Q: What is the target, and where does the binder sit?

A: It is a Verruc_Plancto-restricted protein from a Planctomycetota bacterium. The modelled site is mostly helical, mixing hydrophobic and charged side chains beside a loop. All structures and binding effects here are inferred by computation, not observed.

Q: The target sequence is: MNDALEERLGTLCRRDPRYTRNAYTFVLEALDRTIQRLEAARTTSRHVGGKELLAGIRDFGRERFGPMAKEVFNHWGVLATEDFGQIVFNMISIGLLQRRPQDSIQDFADGYDFERVFERDYRVRVPWEELKS

The starting nanobody is: QVQLAESGGGLVQAGGSLRLSCAASGRTSGILTMGWFRQAPGKERDFVAGIWIFNGNTYYADSVKGRFTITRDNYKNTLYLQMDSLKPEDTAVYYCKGFVISGDNDGLYYVWGQGTLVTVSS

Predicted structure:
């Protein structure tokens, strides 16, 4: 049990009841995996911008939940990418994450549509889609 | 603060097996993720495997999937990497990494072990 994280999740959920504990732990997991994928090879913590984090959330959401990712996010109170932005800034507000001057909640606005990314694009991600990337 | 110490490295023949350990000490209650990275001579560190402590989710690099298994001892805060079907290209210094919530400055940081050498001979 990670008591330090549990205390912080309690504070977050009390201050903003829109989002569940799972929304925050998912974003923290996605952040760590995004940093790993950016291959920060050498040293210290690497700060991830909002665009990179949203891409990581998309990929890890597909990996963990597949076509059910939208429904899972909605259960957490997350209806659009803007909600992930609010979650990140809630964590900044209690000191769990650090903000750089270039970080803006606006980086999460108009990121992607959950239905398109997790339901429509998932069904057309068969082999030829890999050839386009 | 958190400290990580790797052990279990050594010389092994191709096709063989080896088990690495990473013992975490200090303020281990703040550890969110533990994982393994490796660095071959002249190359950058590459991700090998990781585990998210909160839910036990595991992640593997494609090059080791099916051959390596990451586990942890919840009681001892010790991370293990079971390496089977080893190949010469697995030769590297293996580093343990922790993703940690700070108690002092209320932020997140990474901590690295000193590394343990794995040599796979043909």
């Amino acid at each position: 049990m990670n008591d330090a994280l549990e205390e912080r999740l309690g504070t977050l959920c009390r201050r903003d009841p829109r989002y569940t504990r799972n929304a925050y732990t998912f974003v923290l997991e996605a952040l760590d995996r995004t940093i790993q994928r950016l291959e920060a090879a050498r040293t210290t913590s690497r700060h991830v911008g909002g665009k990179e984090l949203l891409a990581g959330i998309r990929d890890f959401g597909r990996e963990r939940f597949g076509p059910m990712a939208k429904e899972v996010f909605n259960h957490w109170g997350v209806l659009a990418t803007e909600d992930f932005g609010q979650i990140v800034f809630n964590m900044i507000s209690i000191g769990l994450l650090q903000r750089r001057p270039q970080d803006s909640i606006q980086d999460f606005a108009d990121g992607y549509d959950f239905e398109r990314v997790f339901e429509r694009d998932y069904r057309v991600r068969v082999p030829w889609e890999e050839l386009k990337s | 603060q958190v400290q990580l110490a790797e052990s279990g490295g050594g010389l092994v023949q191709a096709g063989g097996s080896l088990r690495l350990s990473c013992a975490a000490s200090g303020r281990t209650s703040g550890i969110l993720t533990m994982g393994w990275f490796r660095q071959a001579p002249g190359k950058e560190r590459d991700f090998v495997a990781g585990i998210w402590i909160f839910n036990g989710n595991t992640y593997y690099a494609d090059s080791v999937k099916g051959r390596f298994t990451i586990t942890r001892d919840n009681y001892k805060n010790t991370l293990y990497l079971q390496m089977d079907s080893l190949k010469p290209e697995d030769t590297a210094v293996y580093y343990c990494k922790g993703f940690v919530i700070s108690g002092d400055n209320d932020g997140l940081y990474y901590v690295w072990g000193q590394g343990t050498l794995v040599t796979v001979s043909s």

Numbering each chain sequentially, without an antibody scheme, what happens if binder Ile101 changes to Met?

A: Predicted affinity increases, making this mutant the reference, the design that substitutions are added to and compared with. In CDR3, Ile101 lies against target Arg8 and Leu96, while Met reaches Ala4, Leu5 and Leu96. Its longer, flexible chain may fit that hydrophobic patch better. Elsewhere, binder Phe54 gains target Leu9, and binder Asn57 loses target Arg64.

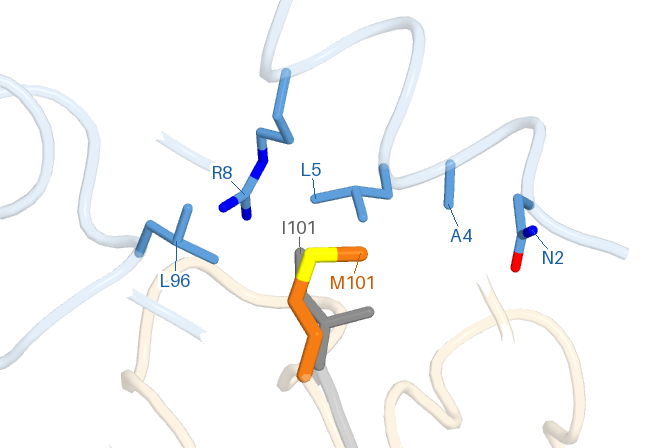
Ile101 to Met, with the old side chain gray, the new one orange, and target residues including Ala4, Leu5, Arg8 and Leu96 blue. Dashes in these pictures mark polar contacts in a single prediction; the description keeps to bonds found in a majority of the models.

Q: What about Tyr59 to Pro in CDR2?

A: It scores far below the reference. Tyr59 hydrogen-bonds to target Glu29 and rests against Arg33 and Phe60, whereas the mutant cannot be placed reliably. Proline lacks both the hydroxyl and the aromatic ring, and may also distort the backbone.

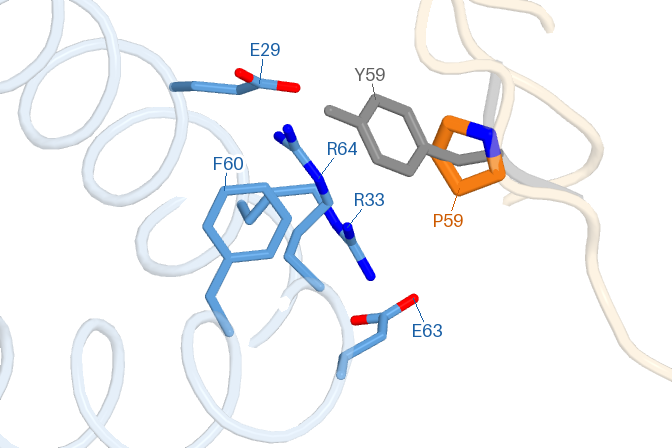
Tyr59 to Pro, overlaid on the earlier pose beside target Glu29, Arg33 and Phe60.

Q: And Phe54 to Leu with Asn55 to His, both in CDR2?

A: Predicted affinity decreases sharply, so neither is kept. Phe54 covers target Leu5, Glu6, Leu9 and Thr25, while Asn55 only grazes Glu29. The mutant has no dependable pose, and the two effects cannot be separated.

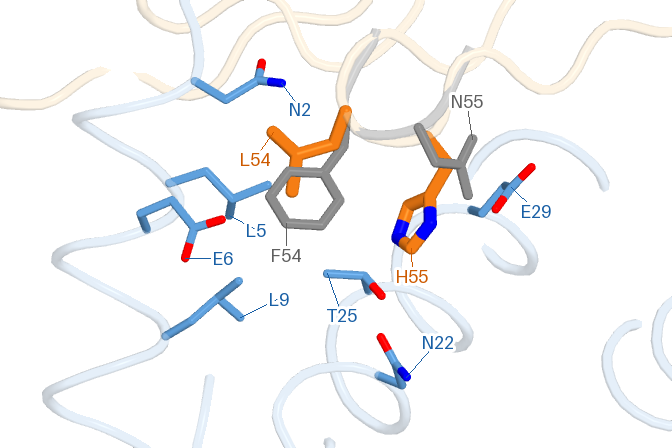
Phe54 to Leu and Asn55 to His, overlaid on the earlier pose near target Leu5, Thr25 and Glu29.

Q: How does Gly107 to Arg in CDR3 fare?

A: It is expected to be a weaker binder and is dropped. Gly107 makes a backbone-to-backbone hydrogen bond with target Gly95. Such a close approach may leave little room for arginine, although the mutant's placement is uncertain.

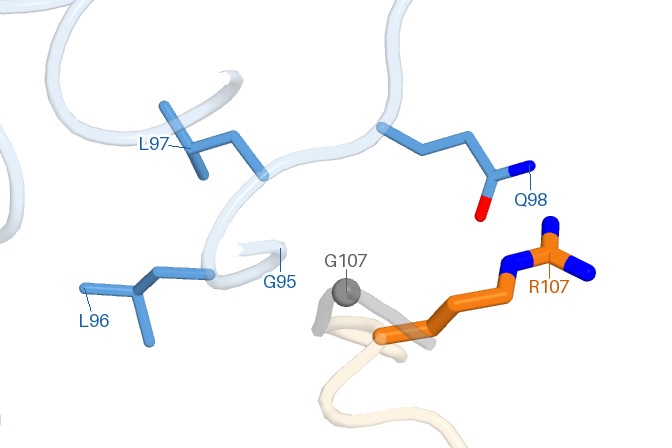
Gly107 to Arg beside target Gly95, Leu96, Leu97 and Gln98.

Q: Suppose Phe54 to Leu comes with Asn105 to Val?

A: The pair scores far below the reference and yields no trustworthy pose. In CDR3, Asn105 hydrogen-bonds to target Arg8, touches Gly95 and makes a backbone hydrogen bond with Gln98. Valine's side chain cannot hydrogen-bond. Leu54 now appears in two poor mutants, which makes it suspect, but neither isolates it.

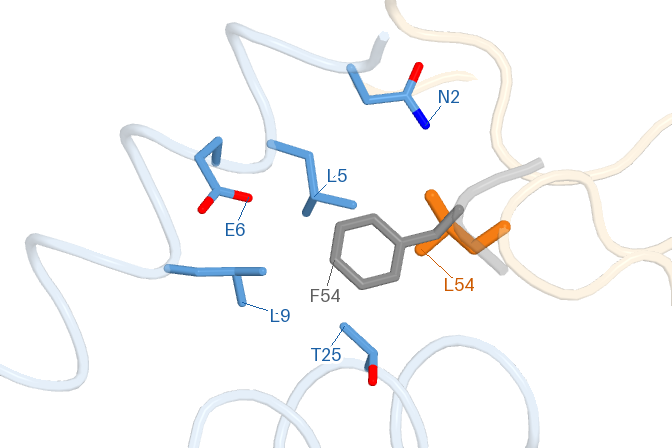
Phe54 to Leu near target Leu5, Glu6, Leu9 and Thr25.

Q: What does Trp52 to Phe do in CDR2?

A: Predicted affinity increases, and this becomes the reference. Trp52 contacts target Leu28 and Glu29, hydrogen-bonding to the latter. Phe gives up that bond and sits against Thr25 and Glu29, so a smaller ring may simply fit more easily. Meanwhile, binder Asp106 gains a hydrogen bond to target Gln98, and binder Glu44 loses its salt bridge with target Arg42.

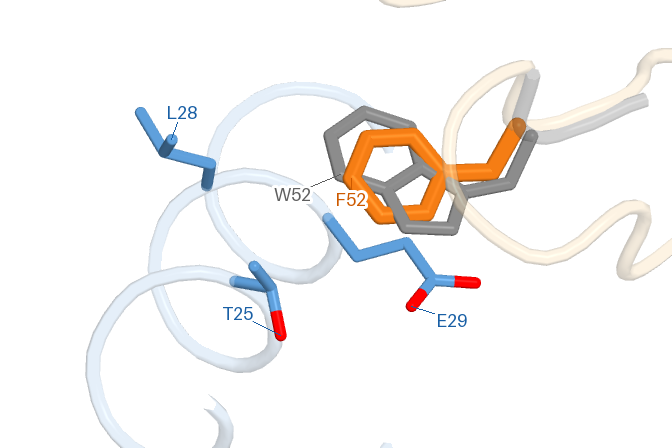
Trp52 to Phe beside target Thr25, Leu28 and Glu29.

Q: And Asp106 to Asn in CDR3?

A: Predicted affinity is essentially unchanged, so Asp stays. Its hydrogen bond to target Gln98 gives way to a backbone one with the same residue, suggesting that the negative charge matters little here.

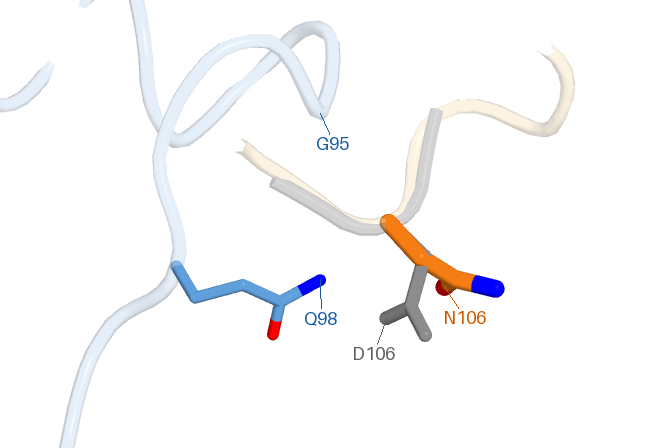
Asp106 to Asn near target Gly95 and Gln98.

Q: What follows from Tyr110 to Gln in the same loop?

A: The mutant scores below the reference. Tyr110 hydrogen-bonds to target Asp32 and leans on Ile35 and Ser45. With Gln, the nanobody adopts a different pose, bonding this residue to target Glu119. Tyrosine's combination of ring and hydroxyl may help hold the original arrangement.

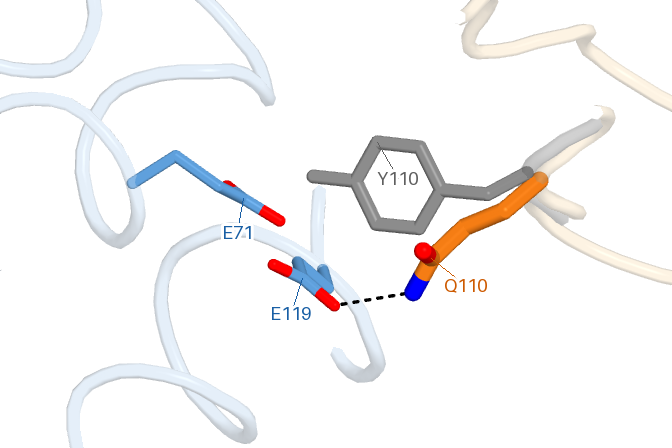
Tyr110 to Gln near target Glu71 and Glu119, with the old binder overlaid on the new pose.

Q: How about Gly30 to Met with Thr33 to Ser in CDR1?

A: This is expected to be a stronger binder, and both substitutions enter the reference. Gly30 brushes target Asn2, and Met only skims Asn2, Ala4 and Arg8. Ser33 keeps threonine's hydrogen bond to target Asp32 without its packing, while binder Phe52 loses target Thr25. These contacts do not explain the gain, and neither substitution can be credited alone.

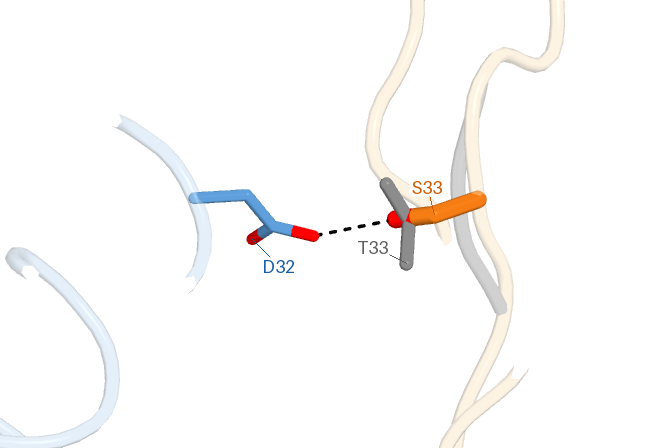
Thr33 to Ser beside target Asp32.

Q: What if binder Met101 changes to Val?

A: Predicted affinity decreases, so Met stays. It now spans target Ala4, Leu5, Arg8 and Leu96, while Val reaches only the leucines. Backbone hydrogen bonds from binder Ile31 to target Asn2 and binder Ser102 to target Arg8 also disappear, despite added packing on target Leu28. Together with the isoleucine result, this suggests that a long, unbranched chain suits the patch.

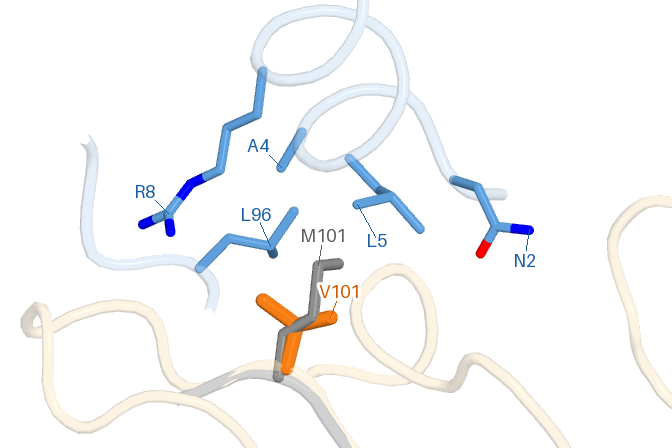
Met101 to Val among target Ala4, Leu5, Arg8 and Leu96.

Q: And binder Phe54 to Pro?

A: It scores above the reference and replaces it. Phe54 touches target Leu5 and Thr25. Pro retains only Leu5, while binder Phe52 gains target Leu28. Proline may stiffen CDR2 in a useful shape, which leucine would not do, so smaller size alone need not be the explanation.

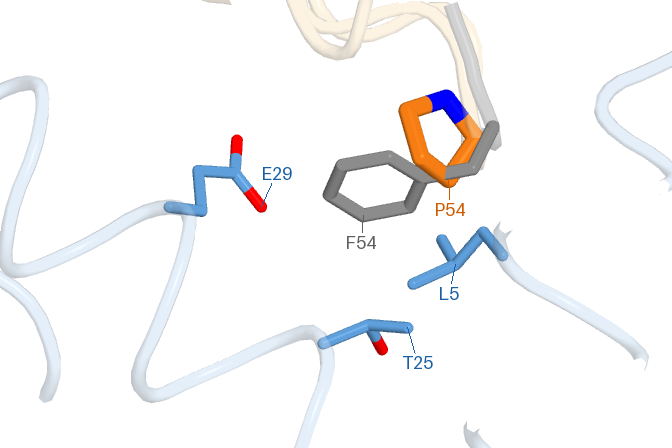
Phe54 to Pro near target Leu5, Thr25 and Glu29.

Q: What comes of Pro54 to Val with Tyr59 to Met?

A: The mutant is expected to be a weaker binder and is set aside. Where Pro packs against target Leu5, Val makes only glancing contact with Leu5, Arg21 and Thr25. Met59 keeps target Arg33 but loses tyrosine's contact with Phe60 and hydrogen bond to Glu29. Either substitution could be responsible.

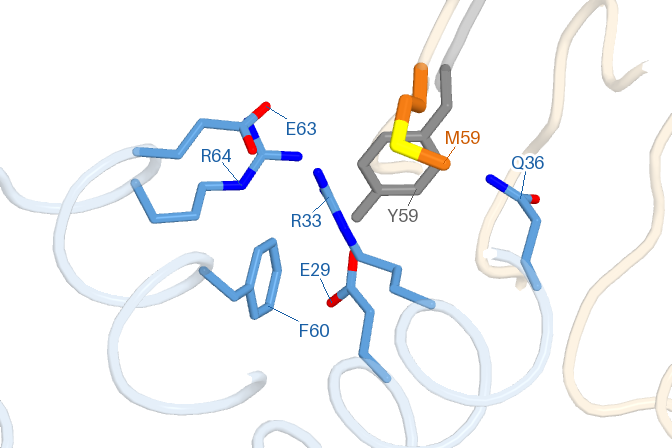
Tyr59 to Met beside target Glu29, Arg33 and Phe60.

Q: How does binder Phe52 to Met compare?

A: It scores below the reference. Both side chains meet target Leu28 and Glu29, but binder Ile31 loses its backbone hydrogen bond to target Asn2, and binder Tyr59 loses target Phe60. A compact, rigid ring may position the surrounding interface better than flexible methionine or bulky tryptophan.

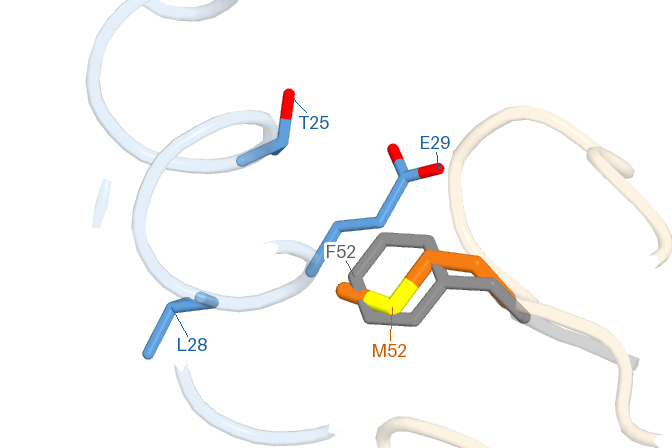
Phe52 to Met near target Thr25, Leu28 and Glu29.

Q: What about Leu32 to Asp in CDR1 with Phe99 to Tyr in CDR3?

A: Predicted affinity decreases greatly, and the reference stands. Binder Leu32 rests on target Leu5, and Phe99 on target Asp32. The mutant docks differently, with its new aspartate hydrogen-bonding to target Tyr122 and its Tyr99 against target Pro67 and Met68. Putting charge at a hydrophobic contact is a plausible cause, though the added hydroxyl may contribute.

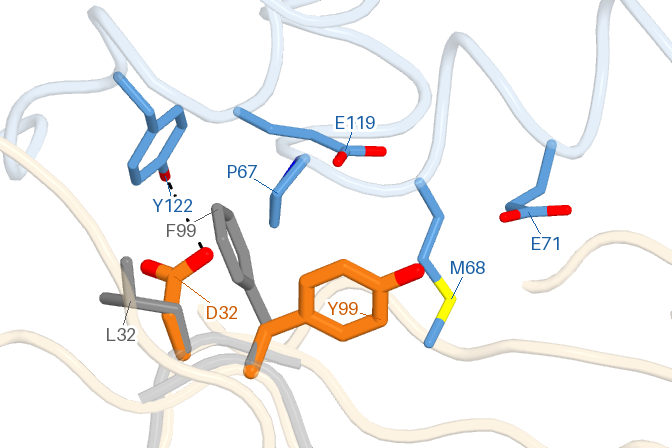
Leu32 to Asp and Phe99 to Tyr near target Pro67, Met68 and Tyr122, with the old binder overlaid on the new pose.

Q: And binder Ser33 to Gly with Phe52 to Asp?

A: This is expected to be a much weaker binder, and no reliable pose emerges. Glycine removes the hydroxyl that bonds to target Asp32. Aspartate replaces the ring lying against target Leu28 and Glu29 with a charge that Glu29 could repel. Their shares of the loss are unknown, and neither is kept.

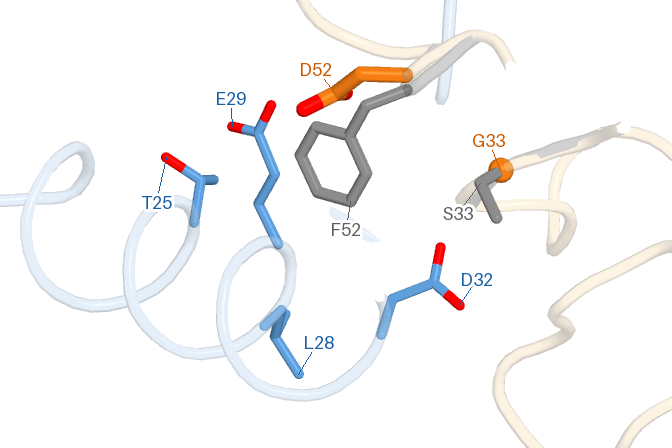
Ser33 to Gly and Phe52 to Asp, overlaid on the earlier pose near target Leu28, Glu29 and Asp32.

Q: Which design is best overall?

A: The one carrying Gly30 to Met, Thr33 to Ser, Trp52 to Phe, Phe54 to Pro and Ile101 to Met. Its predicted affinity is far above the starting design's, and its interface is modelled confidently.

Its sequence is: QVQLAESGGGLVQAGGSLRLSCAASGRTSMILSMGWFRQAPGKERDFVAGIFIPNGNTYYADSVKGRFTITRDNYKNTLYLQMDSLKPEDTAVYYCKGFVMSGDNDGLYYVWGQGTLVTVSS

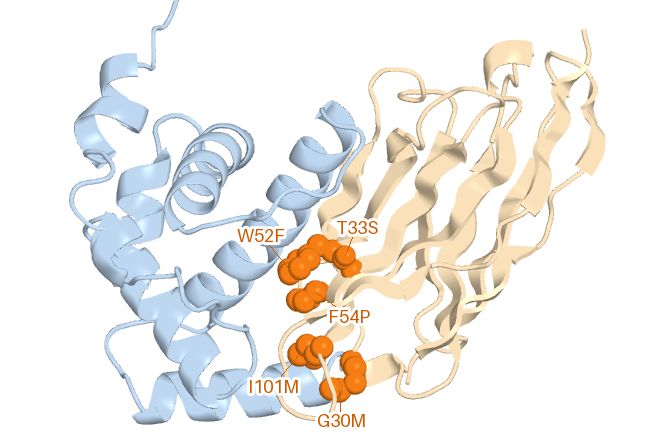
The whole final complex, with the target pale blue, the binder pale orange and side chains that differ from the start as orange spheres.

Q: What does this target want from a binder?

A: The predictions favor well-fitted hydrophobic side chains on the binder: long Met101 across target Leu5 and Leu96, Leu32 and Pro54 against target Leu5, and a compact aromatic Phe52 against target Leu28.

They also favor neutral hydrogen-bond donors facing the target's acids. Binder Asn55, Asn57 and Tyr59 serve target Glu29, while binder Ser33 and Tyr110 serve target Asp32, with both tyrosines adding packing. Binder Gly107 suits the backbone contact with target Gly95, and position 106 accepts Asp or Asn.

They disfavor replacing those tyrosines, shortening Met101, removing the ring at 52 or putting arginine at 107. Aspartate at binder position 32 or 52 and leucine at 54 also look unfavorable, although that evidence comes only from paired substitutions.